Q: How does this starting minibinder sit on its target, a PRC-barrel domain-containing protein from Clostridium?

Starting design: MTELERSVRLEVSGSRGLVRQMRENGGEGYEELARDVEVLNAEFKAVSPRNRRAQRRVQRALKKVRQQLIALNVPFREEMERRAR

Target: MLKSRDFIYMDVIDINGKNLGYIKDILINFNKREVTGFKVNPYKFISKGFNIIKEDIIYYNTKILVKKTTKESQLSFSQLRNMYVLDKNSNILGMVNDIIFCGKTFELKGISIKCGTFTGVFRERKILLIKDLILGEDNLLYFGEDDKFKLVVTPHKSLSKVVVNYEEN

Backbone model:
């Protein structure tokens, strides 16, 4: 499972070996639950930014190799970041910290949220499954039964898997 | 922006998201609730910012509409997940 930080600032290379720039942002279709591509900033300050779509990625490891670019615009992770996340009772659960997606399929699997005030952010992060989220205009709604979240307290570790336990009614 | 104004904005935003998801994916029964969201949002904008009683009344009504939209959306989402396997 990958996060935005696994791609941000990664170099983008064309088929001729030319460095086109670096990943600035991640493009999302929230309703289809997918990462659709990336926003790229060129290193040359006079060049305009552009996008790549996942279908045009040939390969990635430490760099991304692409066959073409596009100007298409979509929801970005930057727009999603720091949105409030509310539960079904209108309680604020936290704010969007990162996205979690499959590196092979680019399927959006979930988000991590930062909980509480500024003093609590570094000690507690929760993972919400994408199937339990609805994107509003400027917030997210969470519908999962999540009184049994596992707490992940490792500021430098990648998320591997989160088990979400729901109480039966 | 006051805490109450922010709360109303978030209620409207979330309810519009629920409506959009159902509308785009062939949901039913949401149309009257969708209209109610927009009527209540317009009412809130028309209320004087100093009339906190009226503001709270609209906020409570928006919360009720959101709960009704959630009640519609849960079985709809479960049906969608079942069809998608």
């Amino acid at each position: 499972m990958l996060k935005s930080r696994d791609f941000i600032y990664m170099d983008v290379i064309d088929i001729n070996g030319k460095n086109l720039g670096y990943i600035k942002d991640i493009l999302i279709n929230f309703n289809k639950r997918e990462v659709t591509g990336f926003k790229v900033n060129p290193y040359k300050f006079i060049s305009k930014g552009f996008n790549i779509i996942k279908e045009d990625i040939i390969y990635y490891n430490t760099k991304i190799l692409v066959k073409k670019t596009t100007k298409e615009s979509q929801l970005s992770f930057s727009q999603l970041r720091n949105m409030y996340v509310l539960d079904k009772n209108s309680n604020i659960l936290g704010m969007v910290n990162d996205i979690i997606f499959c590196g092979k399929t680019f399927e959006l699997k979930g988000i991590s949220i930062k909980c509480g005030t500024f003093t609590g952010v570094f000690r507690e992060r929760k993972i919400l499954l994408i199937k339990d989220l609805i994107l509003g205009e400027d917030n997210l709604l969470y519908f999962g039964e999540d009184d049994k979240f596992k707490l992940v307290v490792t500021p430098h570790k990648s998320l591997s898997k989160v088990v979400v336990n729901y109480e039966e009614n | 922006m006051t805490e109450l104004e922010r709360s109303v904005r978030l209620e409207v935003s979330g309810s519009r998201g629920l409506v959009r998801q159902m509308r785009e994916n062939g949901g039913e029964g949401y149309e009257e609730l969708a209209r109610d969201v927009e009527v209540l949002n317009a009412e809130f904008k028309a209320v004087s910012p100093r009339n906190r009683r009226a503001q709270r009344r609209v906020q409570r009504a928006l919360k009720k509409v959101r709960q009704q939209l959630i009640a519609l959306n849960v079985p709809f989402r479960e049906e969608m997940e079942r069809r998608a396997r």

A: Binder helices 1 and 3 form the interface. On helix 1, Leu10 rests against target Tyr84, Leu86 and Asn139, while Ser13 hydrogen-bonds to the target's Glu137–Asn139 loop, flanked by salt bridges from binder Arg9 and Arg16. Helix 3 reaches target Lys88, Ser90, Ile134 and Arg33. All structures and outcomes here are predictions, with no measurements behind them.

Q: How would you classify the effect on binding of the first round's mutation, Gly14→Ile in helix 1?

A: Predicted binding increases, and this variant becomes the baseline, the design that further mutations build on. Glycine only grazes target Asn139 and Leu141, whereas isoleucine packs against both and against Leu140. It probably fills a space that glycine leaves empty, and may also steady the helix.

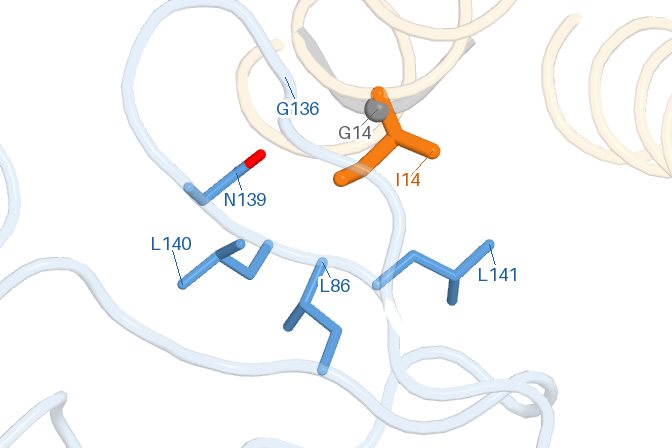
Gly14→Ile near target Asn139, Leu140 and Leu141, with the old side chain gray, the new one orange and target residues blue. Only one of the repeated predictions is pictured each time, with dashes for its possible hydrogen bonds; the description keeps to bonds found in a majority of the models.

Q: Is the Leu18→Tyr variant a poorer binder than the baseline?

A: Yes, it is predicted to be far poorer. Leu18, a turn further along helix 1, lies against target Ile134. With tyrosine, no reliable binding arrangement emerges. The larger ring and its polar hydroxyl may not fit this hydrophobic spot.

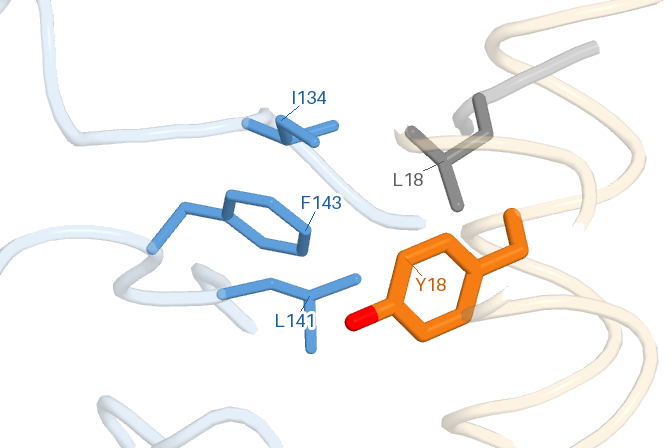
Leu18→Tyr beside target Ile134, Leu141 and Phe143.

Q: Would Ser13→Thr be likely to compromise the binder's hold?

A: Yes, severely, according to the prediction. Ser13 hydrogen-bonds to the backbone of target Glu137 and Asp138 and to the side chains of Asp138 and Asn139. Threonine keeps a hydroxyl, yet the variant cannot be placed with confidence, which suggests that even an extra methyl group crowds this loop.

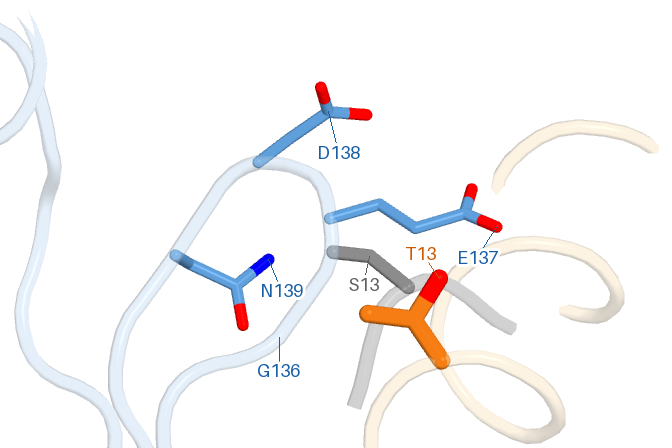
Ser13→Thr at the target loop from Gly136 to Asn139.

Q: Does Ile14→His increase binding, decrease it or leave it unchanged?

A: It decreases predicted binding, so isoleucine stays. The packing against target Asn139, Leu140 and Leu141 gives way to an uncertain pose. A flat, polar histidine ring is presumably a worse match for this patch than an aliphatic side chain.

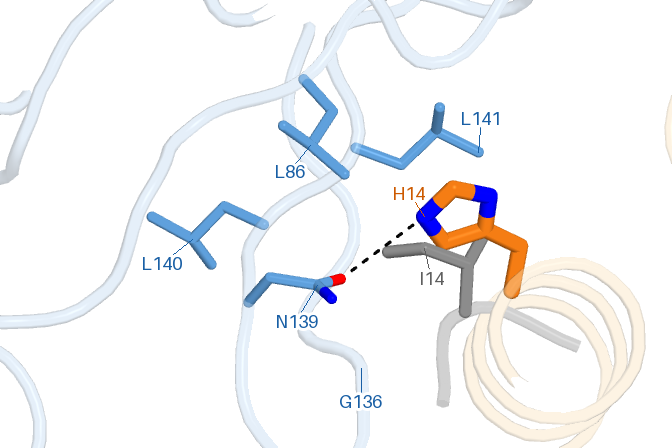
Ile14→His near target Asn139, Leu140 and Leu141.

Q: Does Arg20→Phe make a poorer binder?

A: Yes, a much poorer one in the model. From helix 1, Arg20 hydrogen-bonds to the backbone of target Leu135 and Gly136. A phenyl ring cannot donate such bonds, which may be why the variant finds no convincing position on the target.

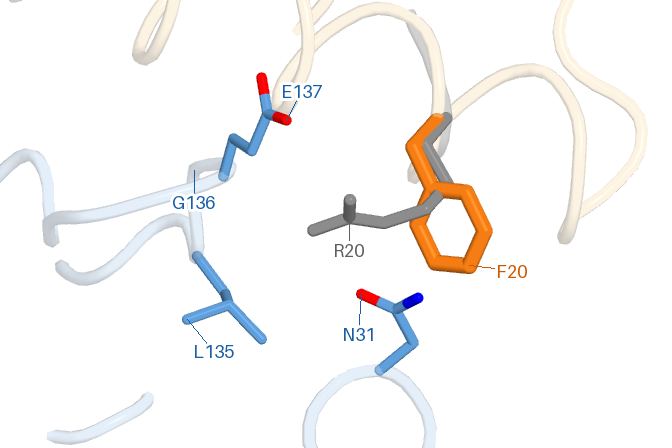
Arg20→Phe with target Asn31, Leu135, Gly136 and Glu137.

Q: Would Arg16→Lys loosen the binder's grip?

A: That is unlikely, as the predicted grip stays about the same. Lysine still leans on target Glu137 but loses arginine's salt bridge to it, and binder Arg20 loses its bond to target Gly136. Neither interaction seems essential. With nothing gained, the baseline keeps arginine.

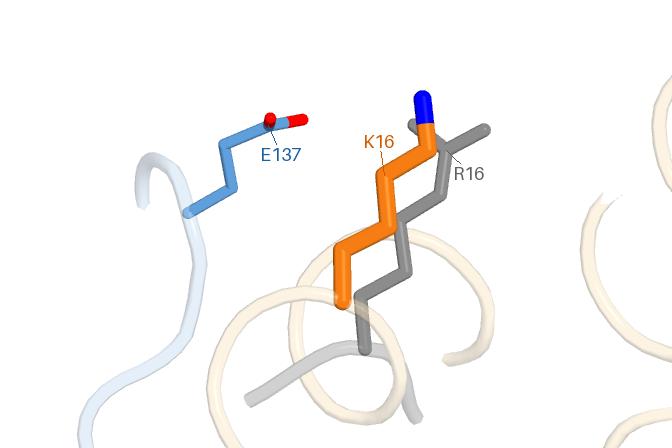
Arg16→Lys beside target Glu137.

Q: How would you classify Ser13→Leu?

A: As a large decrease in computed binding. Leucine removes the hydroxyl that serine offers the target's Glu137–Asn139 loop and puts hydrophobic bulk in its place. No dependable pose results, so lost hydrogen bonds and crowding remain inferences.

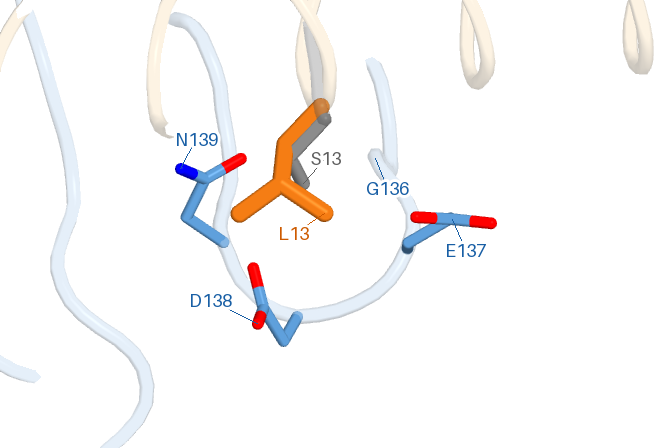
Ser13→Leu, with the variant laid onto the earlier design's pose, beside target Gly136 to Asn139.

Q: Is the Leu10→Ser variant a poorer binder than the baseline?

A: No, it is predicted to be about equivalent, and leucine stays. Leu10 packs against target Leu86 and Asn139, while serine makes a hydrogen bond to Asn139 instead. The polar contact may make up for the lost packing.

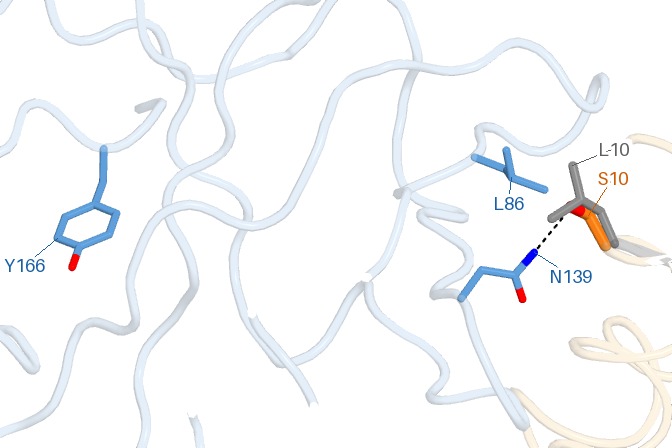
Leu10→Ser near target Leu86, Asn139 and Tyr166.

Q: Would Glu11→Pro compromise the hold on the target?

A: Yes, the expected hold is far weaker. Glu11 hydrogen-bonds to target Ser90, and the proline variant has no well-defined placement. Proline cannot offer the same bond, and because it lacks a backbone amide hydrogen, it probably also distorts helix 1 in the middle of the interface.

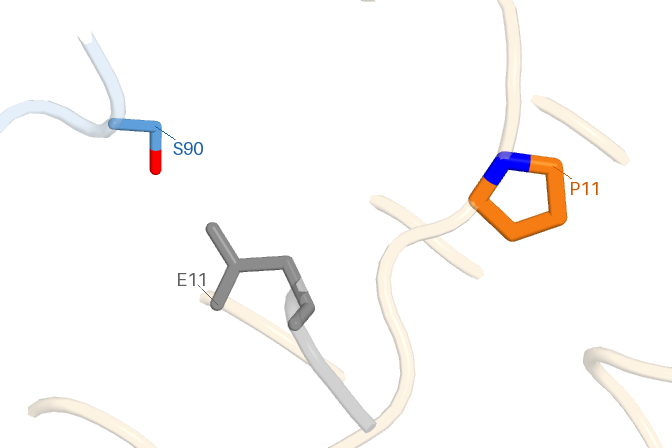
Glu11→Pro, with the variant laid onto the earlier design's pose, near target Ser90.

Q: Is binding increased, decreased or unchanged by Arg56→Ala?

A: It is essentially unchanged in the prediction, and the mutation is not kept. Neither arginine nor alanine makes a persistent target contact from this part of helix 3, so removing the long, charged side chain seems to cost little.

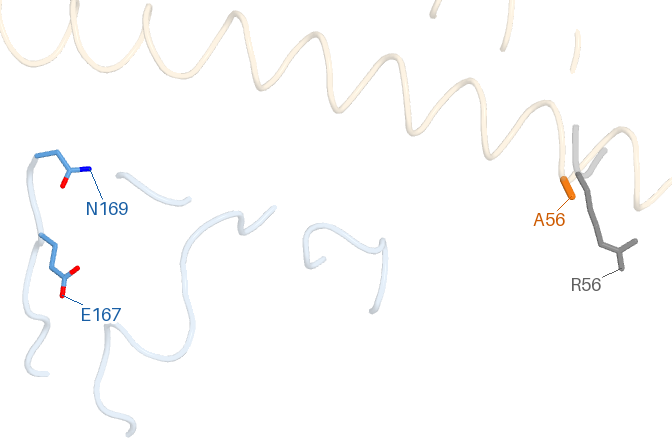
Arg56→Ala with target Glu167 and Asn169.

Q: Does Asn25→Leu give a poorer binder?

A: No, the two are modelled as roughly equal, so asparagine remains. Asn25 on helix 1 only brushes target Asn31. Leucine packs against target Asn31 and Lys32, and binder Gln21 gains a hydrogen bond to that asparagine. However, binder Arg20, Arg66 and Ile70 give up interactions elsewhere, so the gains and losses may cancel.

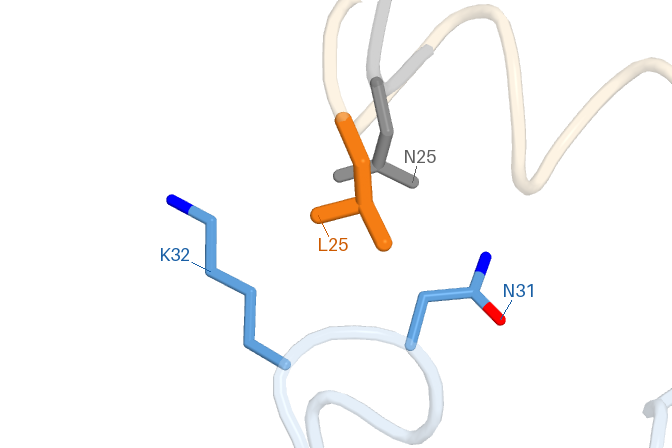
Asn25→Leu beside target Asn31 and Lys32.

Q: Would Asn73→Tyr, on helix 3, be likely to weaken the hold?

A: No, the predicted hold tightens greatly, and Tyr73 joins Ile14 in the baseline. Asparagine hardly reaches target Ile134, while tyrosine packs against it, plausibly covering this hydrophobic strand residue with its ring.

Helix 1 gains too: Ser7 hydrogen-bonds to the backbone of target Ser90, and binder Leu10 meets target Tyr84 and Ile92. Although binder Arg20 and Arg77 lose bonds to the backbone of target Gly136 and Leu133, respectively, the ring may help seat the whole binder better.

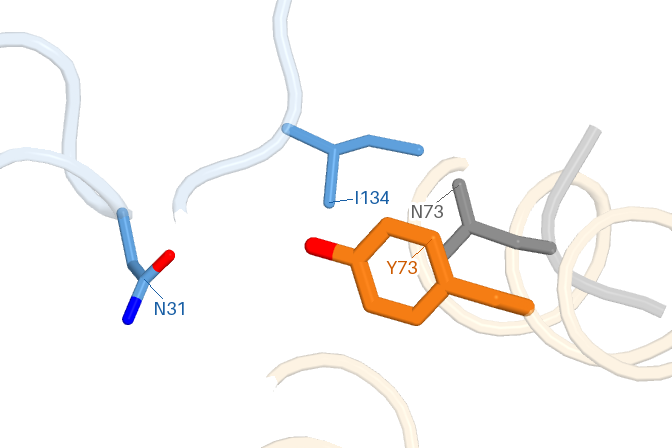
Asn73→Tyr near target Asn31 and Ile134.

Q: How would you classify Arg16→Pro on this baseline?

A: Predicted binding decreases sharply. Proline loses the salt bridge to target Glu137 and scarcely contacts it. The binder shifts, and despite some new contacts, its Arg6 leaves target Tyr84 and Ile92 and its Ser7 loses the bond to target Ser90. Since lysine does without the salt bridge in an earlier round, the likelier cause is a distorted helix, perhaps along with the lost packing.

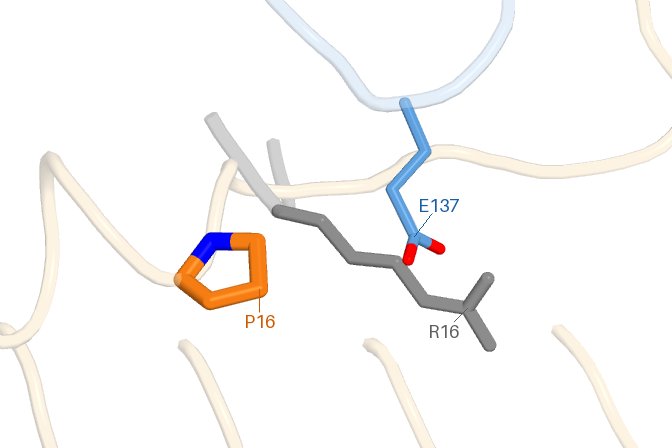
Arg16→Pro beside target Glu137, with the old binder laid onto the new pose.

Q: Is the Tyr73→Met variant a poorer binder?

A: Yes, it is computed to be far poorer. Like asparagine, methionine makes only glancing contact with target Ile134. Some hydrogen bonds appear elsewhere, but binder Arg6 and Ser7 again lose their contacts with target Tyr84, Ile92 and Ser90. Hydrophobicity alone seems insufficient here, and tyrosine's broad, rigid ring may be what counts.

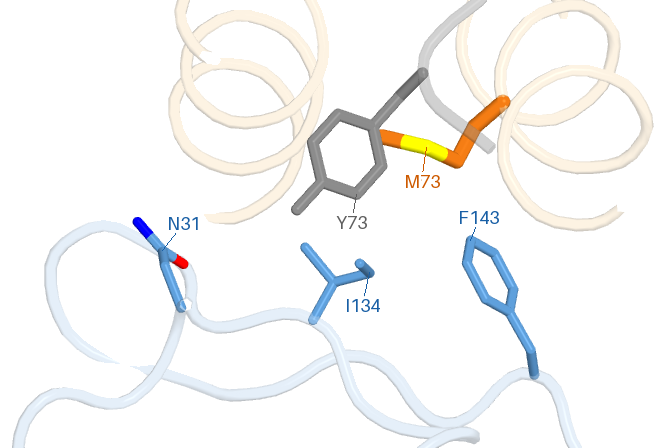
Tyr73→Met with target Asn31, Ile134 and Phe143.

Q: With Tyr73 present, would Arg16→Lys compromise the hold?

A: Probably not, as the modelled hold again stays about the same. Lysine keeps the packing against target Glu137 without the salt bridge, supporting the idea that either long, positive side chain will serve. Arginine remains in the baseline.

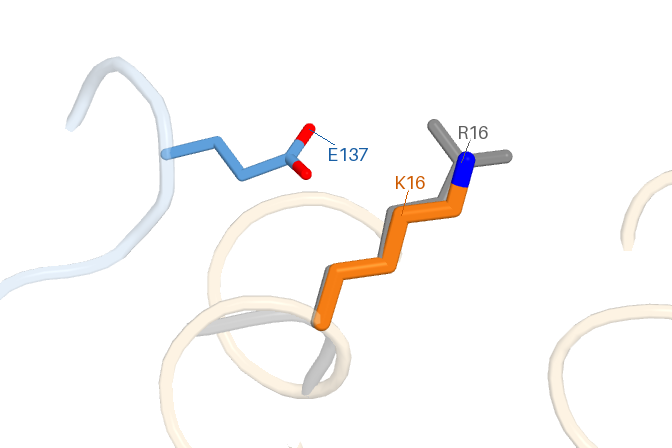
Arg16→Lys next to target Glu137.

Q: Does Arg6→Leu + Ser7→Ile increase binding, decrease it or leave it unchanged?

A: It increases predicted binding, and both mutations enter the baseline. Near the start of helix 1, Leu6 keeps arginine's contacts with target Tyr84 and Ile92 and adds Phe118. Binder Ile7 trades serine's hydrogen bond to the backbone of target Ser90 for packing against Ile92.

Elsewhere, binder Glu3 meets target Phe118, and target Ser90 gains a hydrogen bond from binder Gln59 while losing its packing with binder Glu11. Nonpolar side chains plausibly suit this hydrophobic patch, but the round cannot separate the two mutations' contributions.

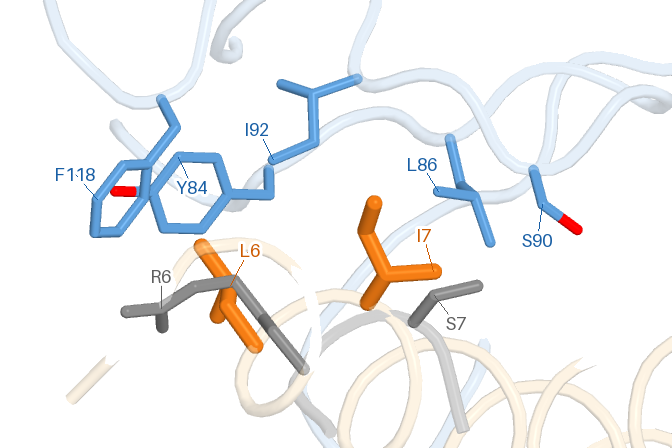
Arg6→Leu + Ser7→Ile among target Tyr84, Leu86, Ser90, Ile92 and Phe118.

Q: Is the Ser13→Tyr variant a poorer binder than this baseline?

A: Yes, by a wide predicted margin. Serine's hydrogen bonds to the target's Glu137–Asn139 loop give way to a complex too uncertain to interpret. As with threonine and leucine, the simplest reading is that the site has no room for a larger side chain, with or without a hydroxyl.

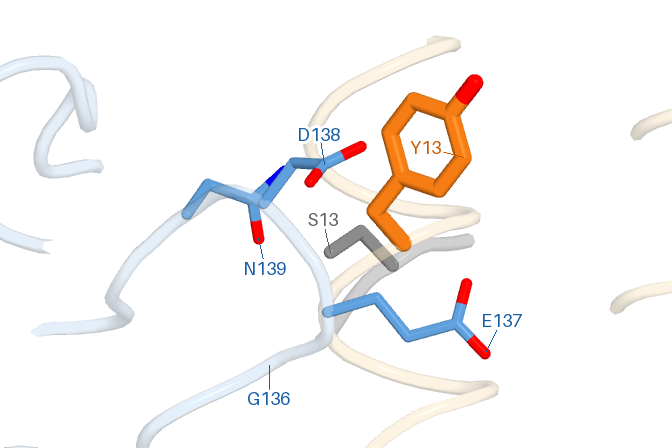
Ser13→Tyr beside target Gly136, Glu137, Asp138 and Asn139.

Q: Would Leu6→Pro + Arg66→Lys be likely to compromise the hold?

A: Yes, the predicted hold is much weaker, and neither mutation is kept. In the baseline, Leu6 lies against target Tyr84, Ile92 and Phe118. Arg66 on helix 3 packs against target Lys88 and Leu141 and hydrogen-bonds to Ser90 and the Lys88 backbone. The variant has no trustworthy pose. Proline may disturb helix 1, and lysine may not reproduce arginine's bonds, but neither can be singled out.

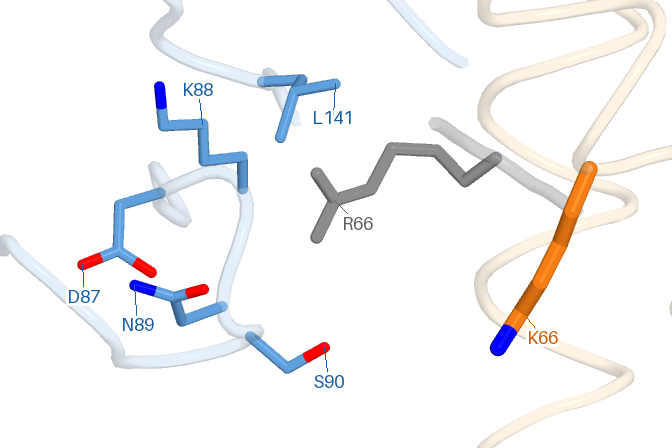
Arg66→Lys near target Asp87, Lys88, Asn89, Ser90 and Leu141.

Q: Which design ranks best overall?

A: The one carrying Arg6→Leu + Ser7→Ile + Gly14→Ile + Asn73→Tyr. It is predicted to bind far better than the start, and its interface is modelled with confidence.

Its sequence: MTELELIVRLEVSISRGLVRQMRENGGEGYEELARDVEVLNAEFKAVSPRNRRAQRRVQRALKKVRQQLIALYVPFREEMERRAR

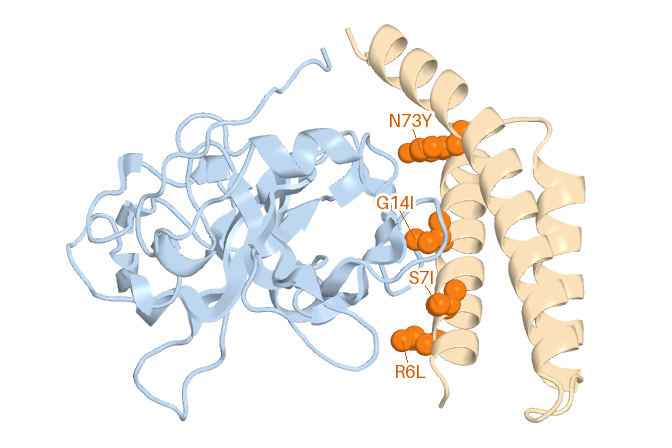
The whole final complex, with the target pale blue, the binder pale orange and the side chains that differ from the start as orange spheres.

Q: What does this target want from a binder?

A: The predictions favor well-fitted hydrophobic packing around a tight polar site. On helix 1, they prefer isoleucine at position 14 against target Asn139 to Leu141, and Leu6 and Ile7, taken as a pair, against the patch of target Tyr84, Ile92 and Phe118. On helix 3, they strongly prefer the aromatic Tyr73 against target Ile134. At the polar site, they favor the small Ser13, hydrogen-bonded to the target's Glu137–Asn139 loop. They also favor keeping binder Leu18 against target Ile134, and binder Arg20 as a donor to the target backbone.

There is some freedom in the binder, since serine at 10, lysine at 16, leucine at 25 and alanine at 56 each leave predicted binding about the same. The choices to avoid are larger side chains at 13, histidine at 14, tyrosine at 18, phenylalanine at 20, methionine at 73, and proline along the binding stretch of helix 1.